# Binder substitutions at a strand edge and helical face of an NmrA family protein

A phenylalanine on one helix, ringed by binder side chains, marks this site on an NmrA family NAD(P)-binding protein from Streptosporangiaceae. The starting design is a 64-residue minibinder. All structures and effects come from comparing computed models, and none is measured.

Target: MARLGLPATFLRPVSFMENYTGGYHLHDGAVATAFAADTPQQIMAVDDVGAFAALAFARPGEWIGRAVDLAGDELTPRRIAAAISEAIGRPLPYVRIPIEVIAQAGEEFAYAYTWLNERGYRADVAFTRALHPGLMDLRTWLRRTGAAQIAGFLAGRQDR

Starting design: MKLRPIRYEEDELGSSEPVVDVVVVDDDDDGEIRVKIKAKGPNVRIELRDDDDDGTVVIIDNFI

Folding the sequences together gives this model.
Amino acid sequence: MARLGLPATFLRPVSFMENYTGGYHLHDGAVATAFAADTPQQIMAVDDVGAFAALAFARPGEWIGRAVDLAGDELTPRRIAAAISEAIGRPLPYVRIPIEVIAQAGEEFAYAYTWLNERGYRADVAFTRALHPGLMDLRTWLRRTGAAQIAGFLAGRQDR
Amino acid sequence: MKLRPIRYEEDELGSSEPVVDVVVVDDDDDGEIRVKIKAKGPNVRIELRDDDDDGTVVIIDNFI
């Protein structure tokens, strides 16, 4: 059936857990981002984003016309670094990158980090999990895949 | 279905890893759809299209 307008579903995932598996958020033996260390931020595994895309295609009558924010977990960057340290069995401190440094990559990124440090993401983890009971929190993702990817990246950098 | 990966360029902080790789798997056995995504980095936009007549679209958008 044809409709006026775009038959689209908009998925708005929060920060990816996979950002912590490489040089985007891992620098010099530390977890390093421009997020303030004690301001809660929401994260989501990319495999779970794929699961929501599949749901949207499987149930178009339910999903078309919706814009949905998605989150798998919510915790401070300090607690993210602590969870990673525990999962890989070595300490990774958290280090905040100054917004001025981020601005060198683009003012739009500096603005976005500033905004998120003040307001955070707006998804609802419990609502996201109700739609997808297999939604991973950070600990689960680290156990299943994340810790191995992080440890592998760190071992490669250490060898040069 | 049409895939539209968006590549993230290496940022000033030394990331050289691929930003987006998308694989869509359609299970013909019962019409079950699987979407597998590999992505990291800022400014990710993915547009997935069903190639049937209604042109159903899923847009995935994350800036940071």

Each variant modifies the best design so far, initially the starting design, and is compared with it. Substitutions are always in the binder and carry forward only where stated.

## The paired strand and helical face

The predicted verdict on D11->N, V58->E, I59->Y and F63->Y is greatly reduced binding. The model cannot place this variant reliably. Binder V58 originally lies against target L11, A53 and F57, a nonpolar patch that may tolerate glutamate poorly.

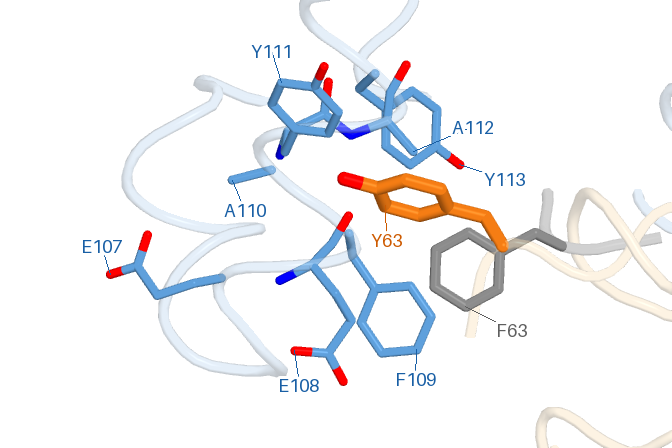
F63->Y near target E108, F109 and A112, with the variant laid onto the earlier pose, the old side chain gray, the new one orange and the target blue. The close-ups each come from a single predicted structure, whose polar contacts are dashed; the text goes by what most predictions agree on, which may be fewer bonds.

With E12->L, L13->Q, I37->Y and D61->Y, the modelled hold on the target loosens sharply. Placement is again uncertain. Tyrosine may be too bulky where binder I37 meets target V46, V49 and G50, although the other substitutions could contribute.

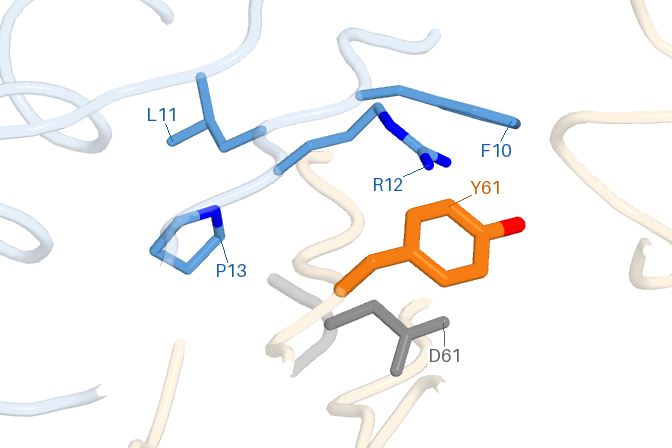
D61->Y beside target F10, L11, R12 and P13.

In the variant with G41->A, V57->I, I60->L and I64->L, the predicted interaction is much weaker. No dependable pose emerges. Binder G41 originally hydrogen-bonds through its backbone to target N19, perhaps in a geometry that disfavors alanine.

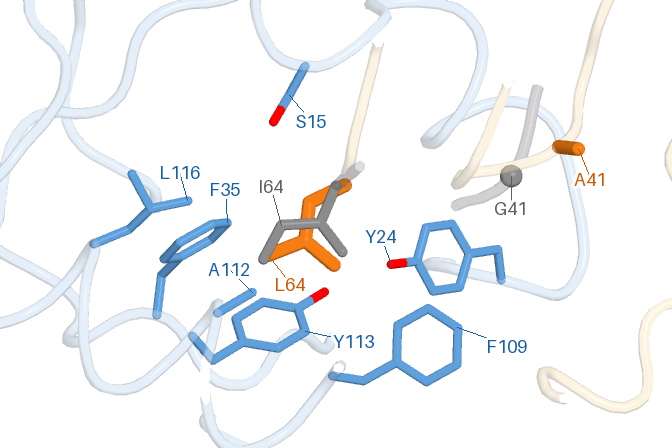
I64->L and G41->A with target S15, Y24, F109 and Y113.

The computed verdict on I33->L and I37->F is reduced binding. Binder position 33 loses target A58, position 37 loses target G50, and the binder's terminal hydrogen bond to target Y121 disappears. The original isoleucines seem to fit this helix better.

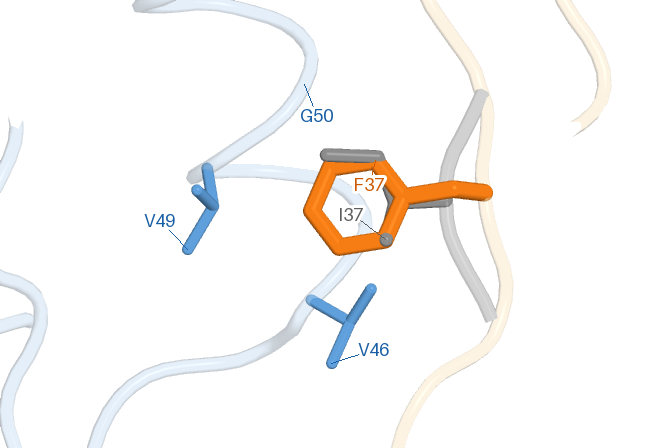
I37->F against target V46, V49 and G50.

## The loops around target Y24

With E10->A, S16->F, V57->L and I64->L, the predicted hold tightens. Binder F16 reaches target G23 and Y24, where serine had no lasting contact. Binder L64 trades a backbone hydrogen bond to target Y121 for one to Y24, while L57 preserves the strand pairing and A10 stays clear. Covering the tyrosine plausibly helps, but no substitution is isolated. All four carry forward.

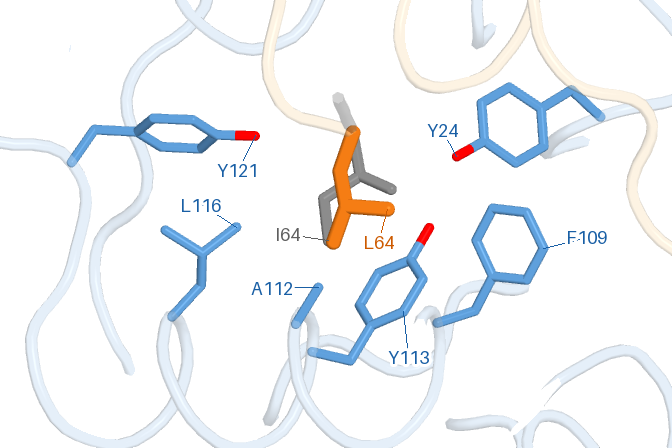
I64->L among target Y24, A112, Y113, L116 and Y121.

In the variant with E12->K and L13->F, the modelled interaction is strengthened. Binder F13 keeps leucine's contacts with target Y24, A105 and F109 and adds I102, suggesting that the ring fills this hydrophobic patch better. Binder position 12 only grazes target F109 before and after. Both carry forward.

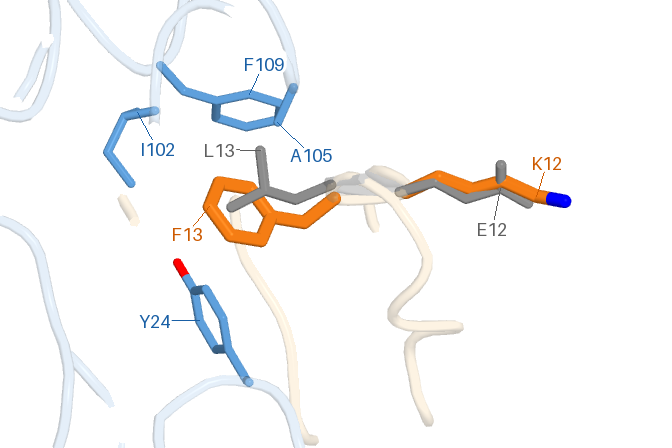
L13->F and E12->K near target Y24, I102, A105 and F109.

The predicted verdict on P18->E and F63->K is reduced binding. Binder position 18 loses its backbone hydrogen bond to target R160. Binder K63 keeps the bond to target Y121 but leaves A112 and L116, nonpolar residues probably better served by phenylalanine.

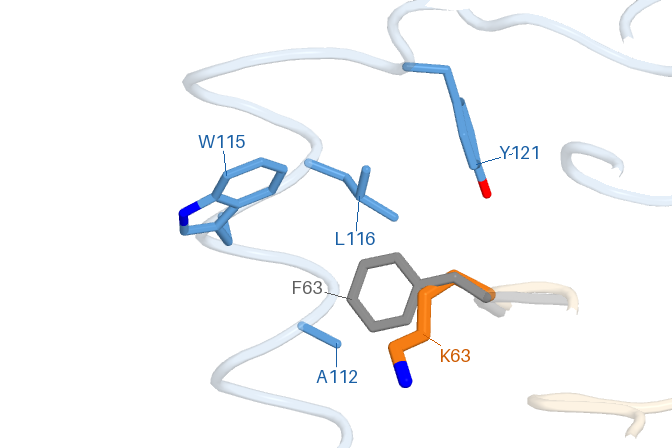
F63->K near target A112, L116 and Y121.

With F13->L, E17->K, T56->N and L64->I, the computed hold loosens. Binder position 13 gives up target I102, position 17 its hydrogen bond to target R160, and position 56 its contact with target I64. Binder position 64 loses target F109 and shifts its backbone bond from Y24 to Y121. Any of these could matter.

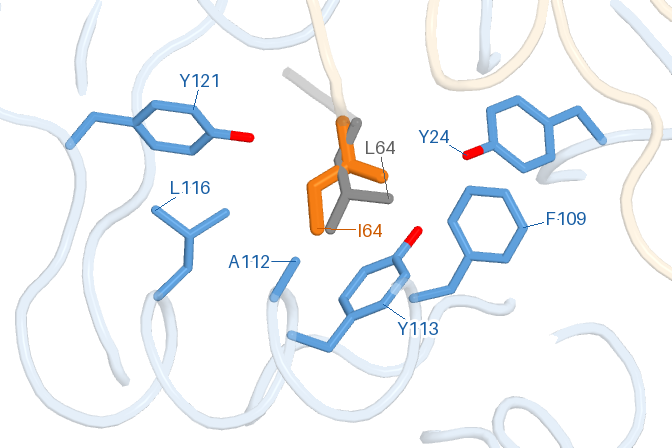
L64->I among target Y24, F109, Y113 and Y121.

## The contacts at target F57 and F109

In the variant with P42->T and L48->Q, the predicted interaction is greatly weakened. The model finds no trustworthy arrangement. Binder P42 previously rests on target Y24 and F109, and binder L48 on target F57, so both substitutions bring polar groups to positions that face aromatic rings.

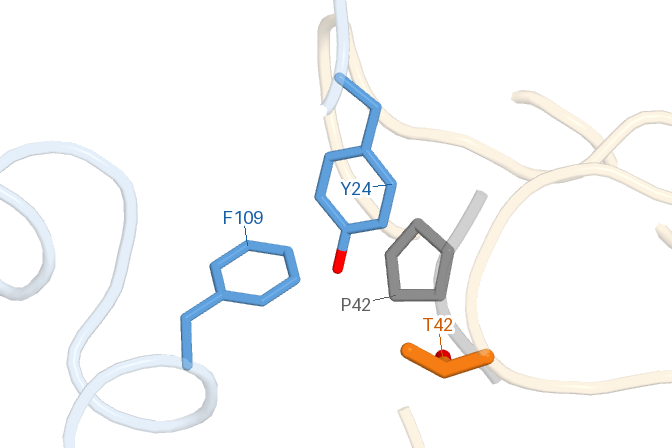
P42->T beside target Y24 and F109.

The modelled verdict on L3->F and F16->S is much reduced binding. The binder shifts, with position 3 leaving target F57 for V95 and position 16 releasing target G23 and Y24. Either an oversized residue at 3 or the missing ring at 16 could be responsible.

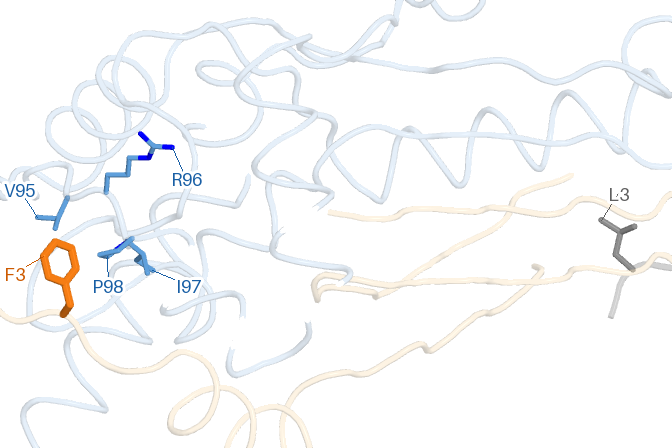
L3->F near target V95, R96 and I97, with the old binder laid onto the new pose.

## The binder's terminal strand and flanking loops

With R49->W and N62->W, the predicted hold loosens. Binder W49 loses arginine's marginal contact with target F57. Binder W62 lies against target P13 and F16 but lacks asparagine's hydrogen bonds to the P13 and V14 backbone, suggesting that an amide suits this loop better.

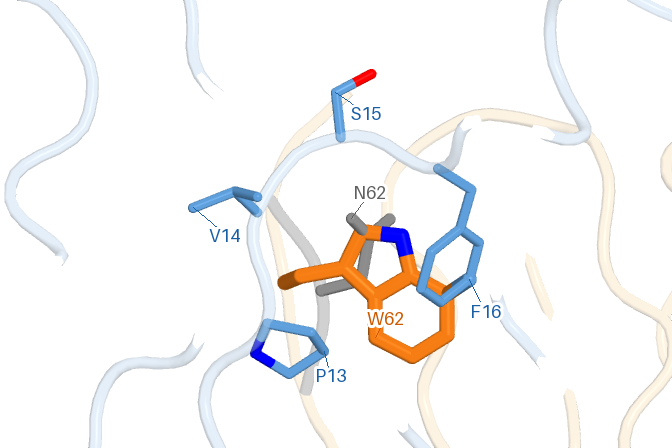
N62->W beside target P13, V14 and F16.

In the variant with L57->G and L64->Y, the computed interaction is weakened. Binder G57 retains the strand pairing but has no side chain to cover target L6 and A8, and glycine may also destabilize the strand. Binder Y64 keeps leucine's packing partners, while its backbone bonds to target S15 and Y121 instead of Y24.

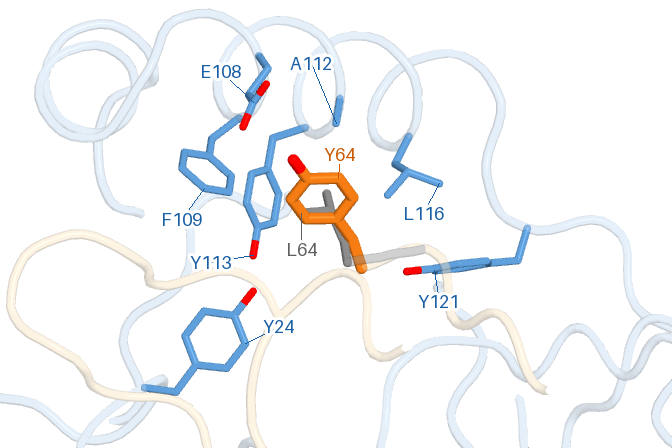
L64->Y among target Y24, F109, Y113 and Y121.

The predicted verdict on D26->V and N62->Q is improved binding. Binder Q62 keeps the hydrogen bond to the target V14 backbone and the contact with target F16, and now packs against P13 instead of bonding to it. Binder position 26 stays off the target, though valine may favor its strand. Binder I33 also regains target A54, F57 and A58, so the source of the gain is unresolved. Both substitutions carry forward.

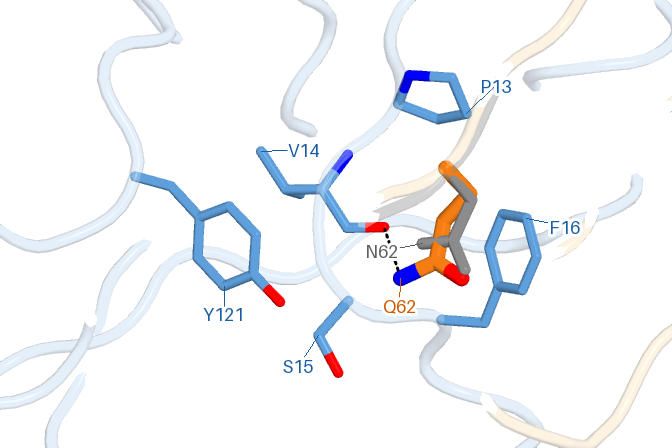
N62->Q beside target P13, V14 and F16.

With F16->M and V58->T, the modelled hold loosens greatly. Both positions keep their partners, so local contacts do not explain the drop, although binder P18, V19 and K40 lose target R160. Threonine's hydroxyl may be poorly accommodated among target L11, A53 and F57.

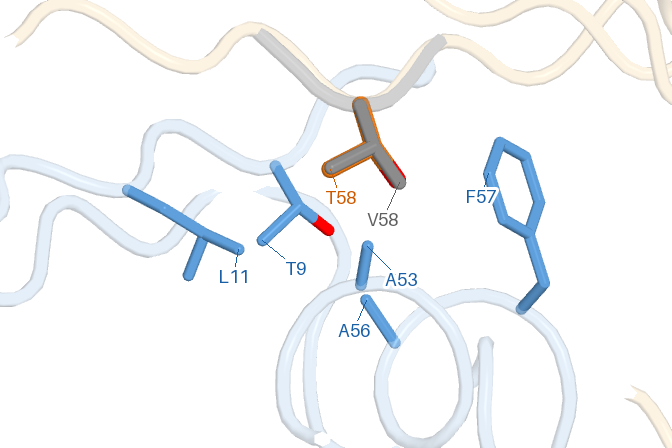
V58->T against target L11, A53 and F57.

In the variant with L3->A, K12->L, G55->A and I59->M, the predicted interaction is much weaker. Binder A3 no longer reaches target F57, positions 12 and 55 lose glancing contacts, and M59 retains the strand pairing. Binder F13 also loses target Y24 and I102, and binder F16 loses target G23, suggesting a disturbance that spreads to the loop.

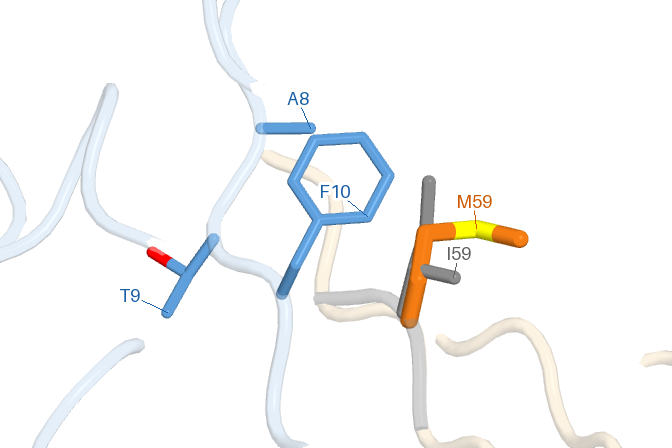
I59->M along target A8, T9 and F10.

The computed verdict on P42->V, L57->I, Q62->L and L64->D is greatly reduced binding. The variant cannot be placed with confidence. Binder position 62 loses its amide, and position 64 gains a charge where leucine met target A112, Y113 and L116. Both are plausible costs, as is removing the proline.

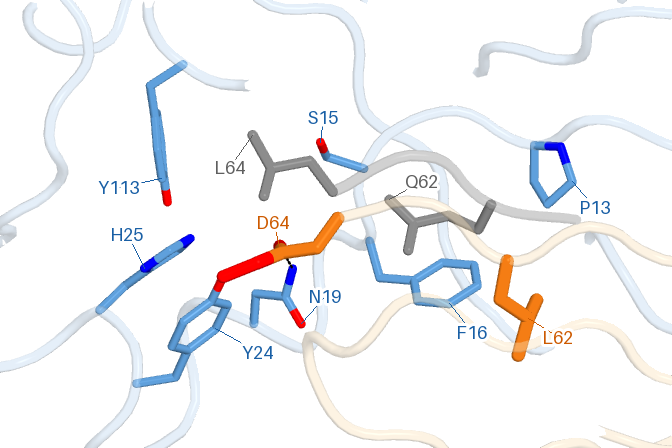
L64->D and Q62->L near target P13, F16, Y24 and Y113.

With F16->S and L64->I, the predicted hold loosens. Binder S16 replaces ring packing on target G23 and Y24 with a hydrogen bond to the Y24 backbone. Binder I64 gains target F109 but loses its own bond to Y24, and several binder contacts with target R160 vanish. New polar contacts from binder Q62 apparently do not compensate.

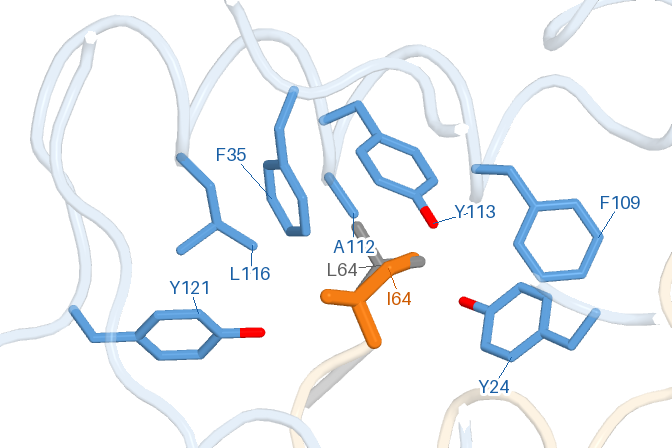
L64->I among target Y24, F109, Y113 and L116.

## The interface as a whole

The best design overall carries E10->A, E12->K, L13->F, S16->F, D26->V, V57->L, N62->Q and I64->L. It is predicted to bind far better than the starting design, with a confidently modelled interface.

Final design: MKLRPIRYEADKFGSFEPVVDVVVVVDDDDGEIRVKIKAKGPNVRIELRDDDDDGTLVIIDQFL

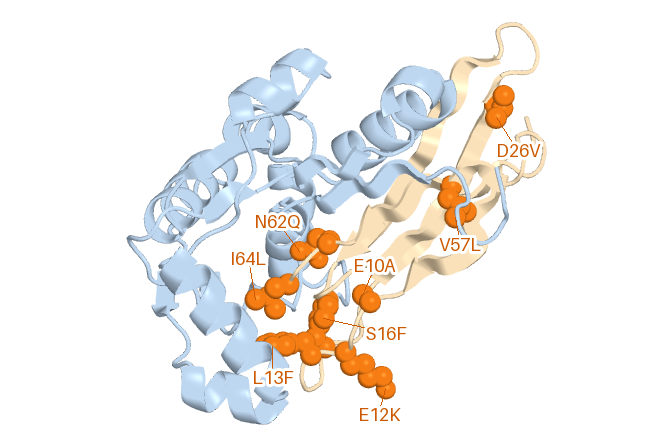
The final complex, with the target pale blue, the binder pale orange and side chains that differ from the start as orange spheres.

Because substitutions come in groups, preferences at single positions remain inferences. The predictions favor a binder strand whose residues 57, 59 and 61 pair with the backbone of target P7, T9 and L11. Aliphatic side chains at binder positions 3, 33, 35, 37, 48, 58 and 60 cover the adjacent surface, chiefly the target helix from V46 to A58 with its F57.

Around target Y24 and the helix bearing F109 and L116, the models favor phenylalanine at binder positions 13, 16 and 63, proline at 42 and leucine at 64. Glycine at binder position 41 and glutamine at 62 supply hydrogen bonds to target N19 and V14, respectively. The predictions disfavor polar or charged residues at binder positions 48, 58, 63 and 64, aromatic bulk at 3, 37 and 62, and small side chains at 3, 16 and 57.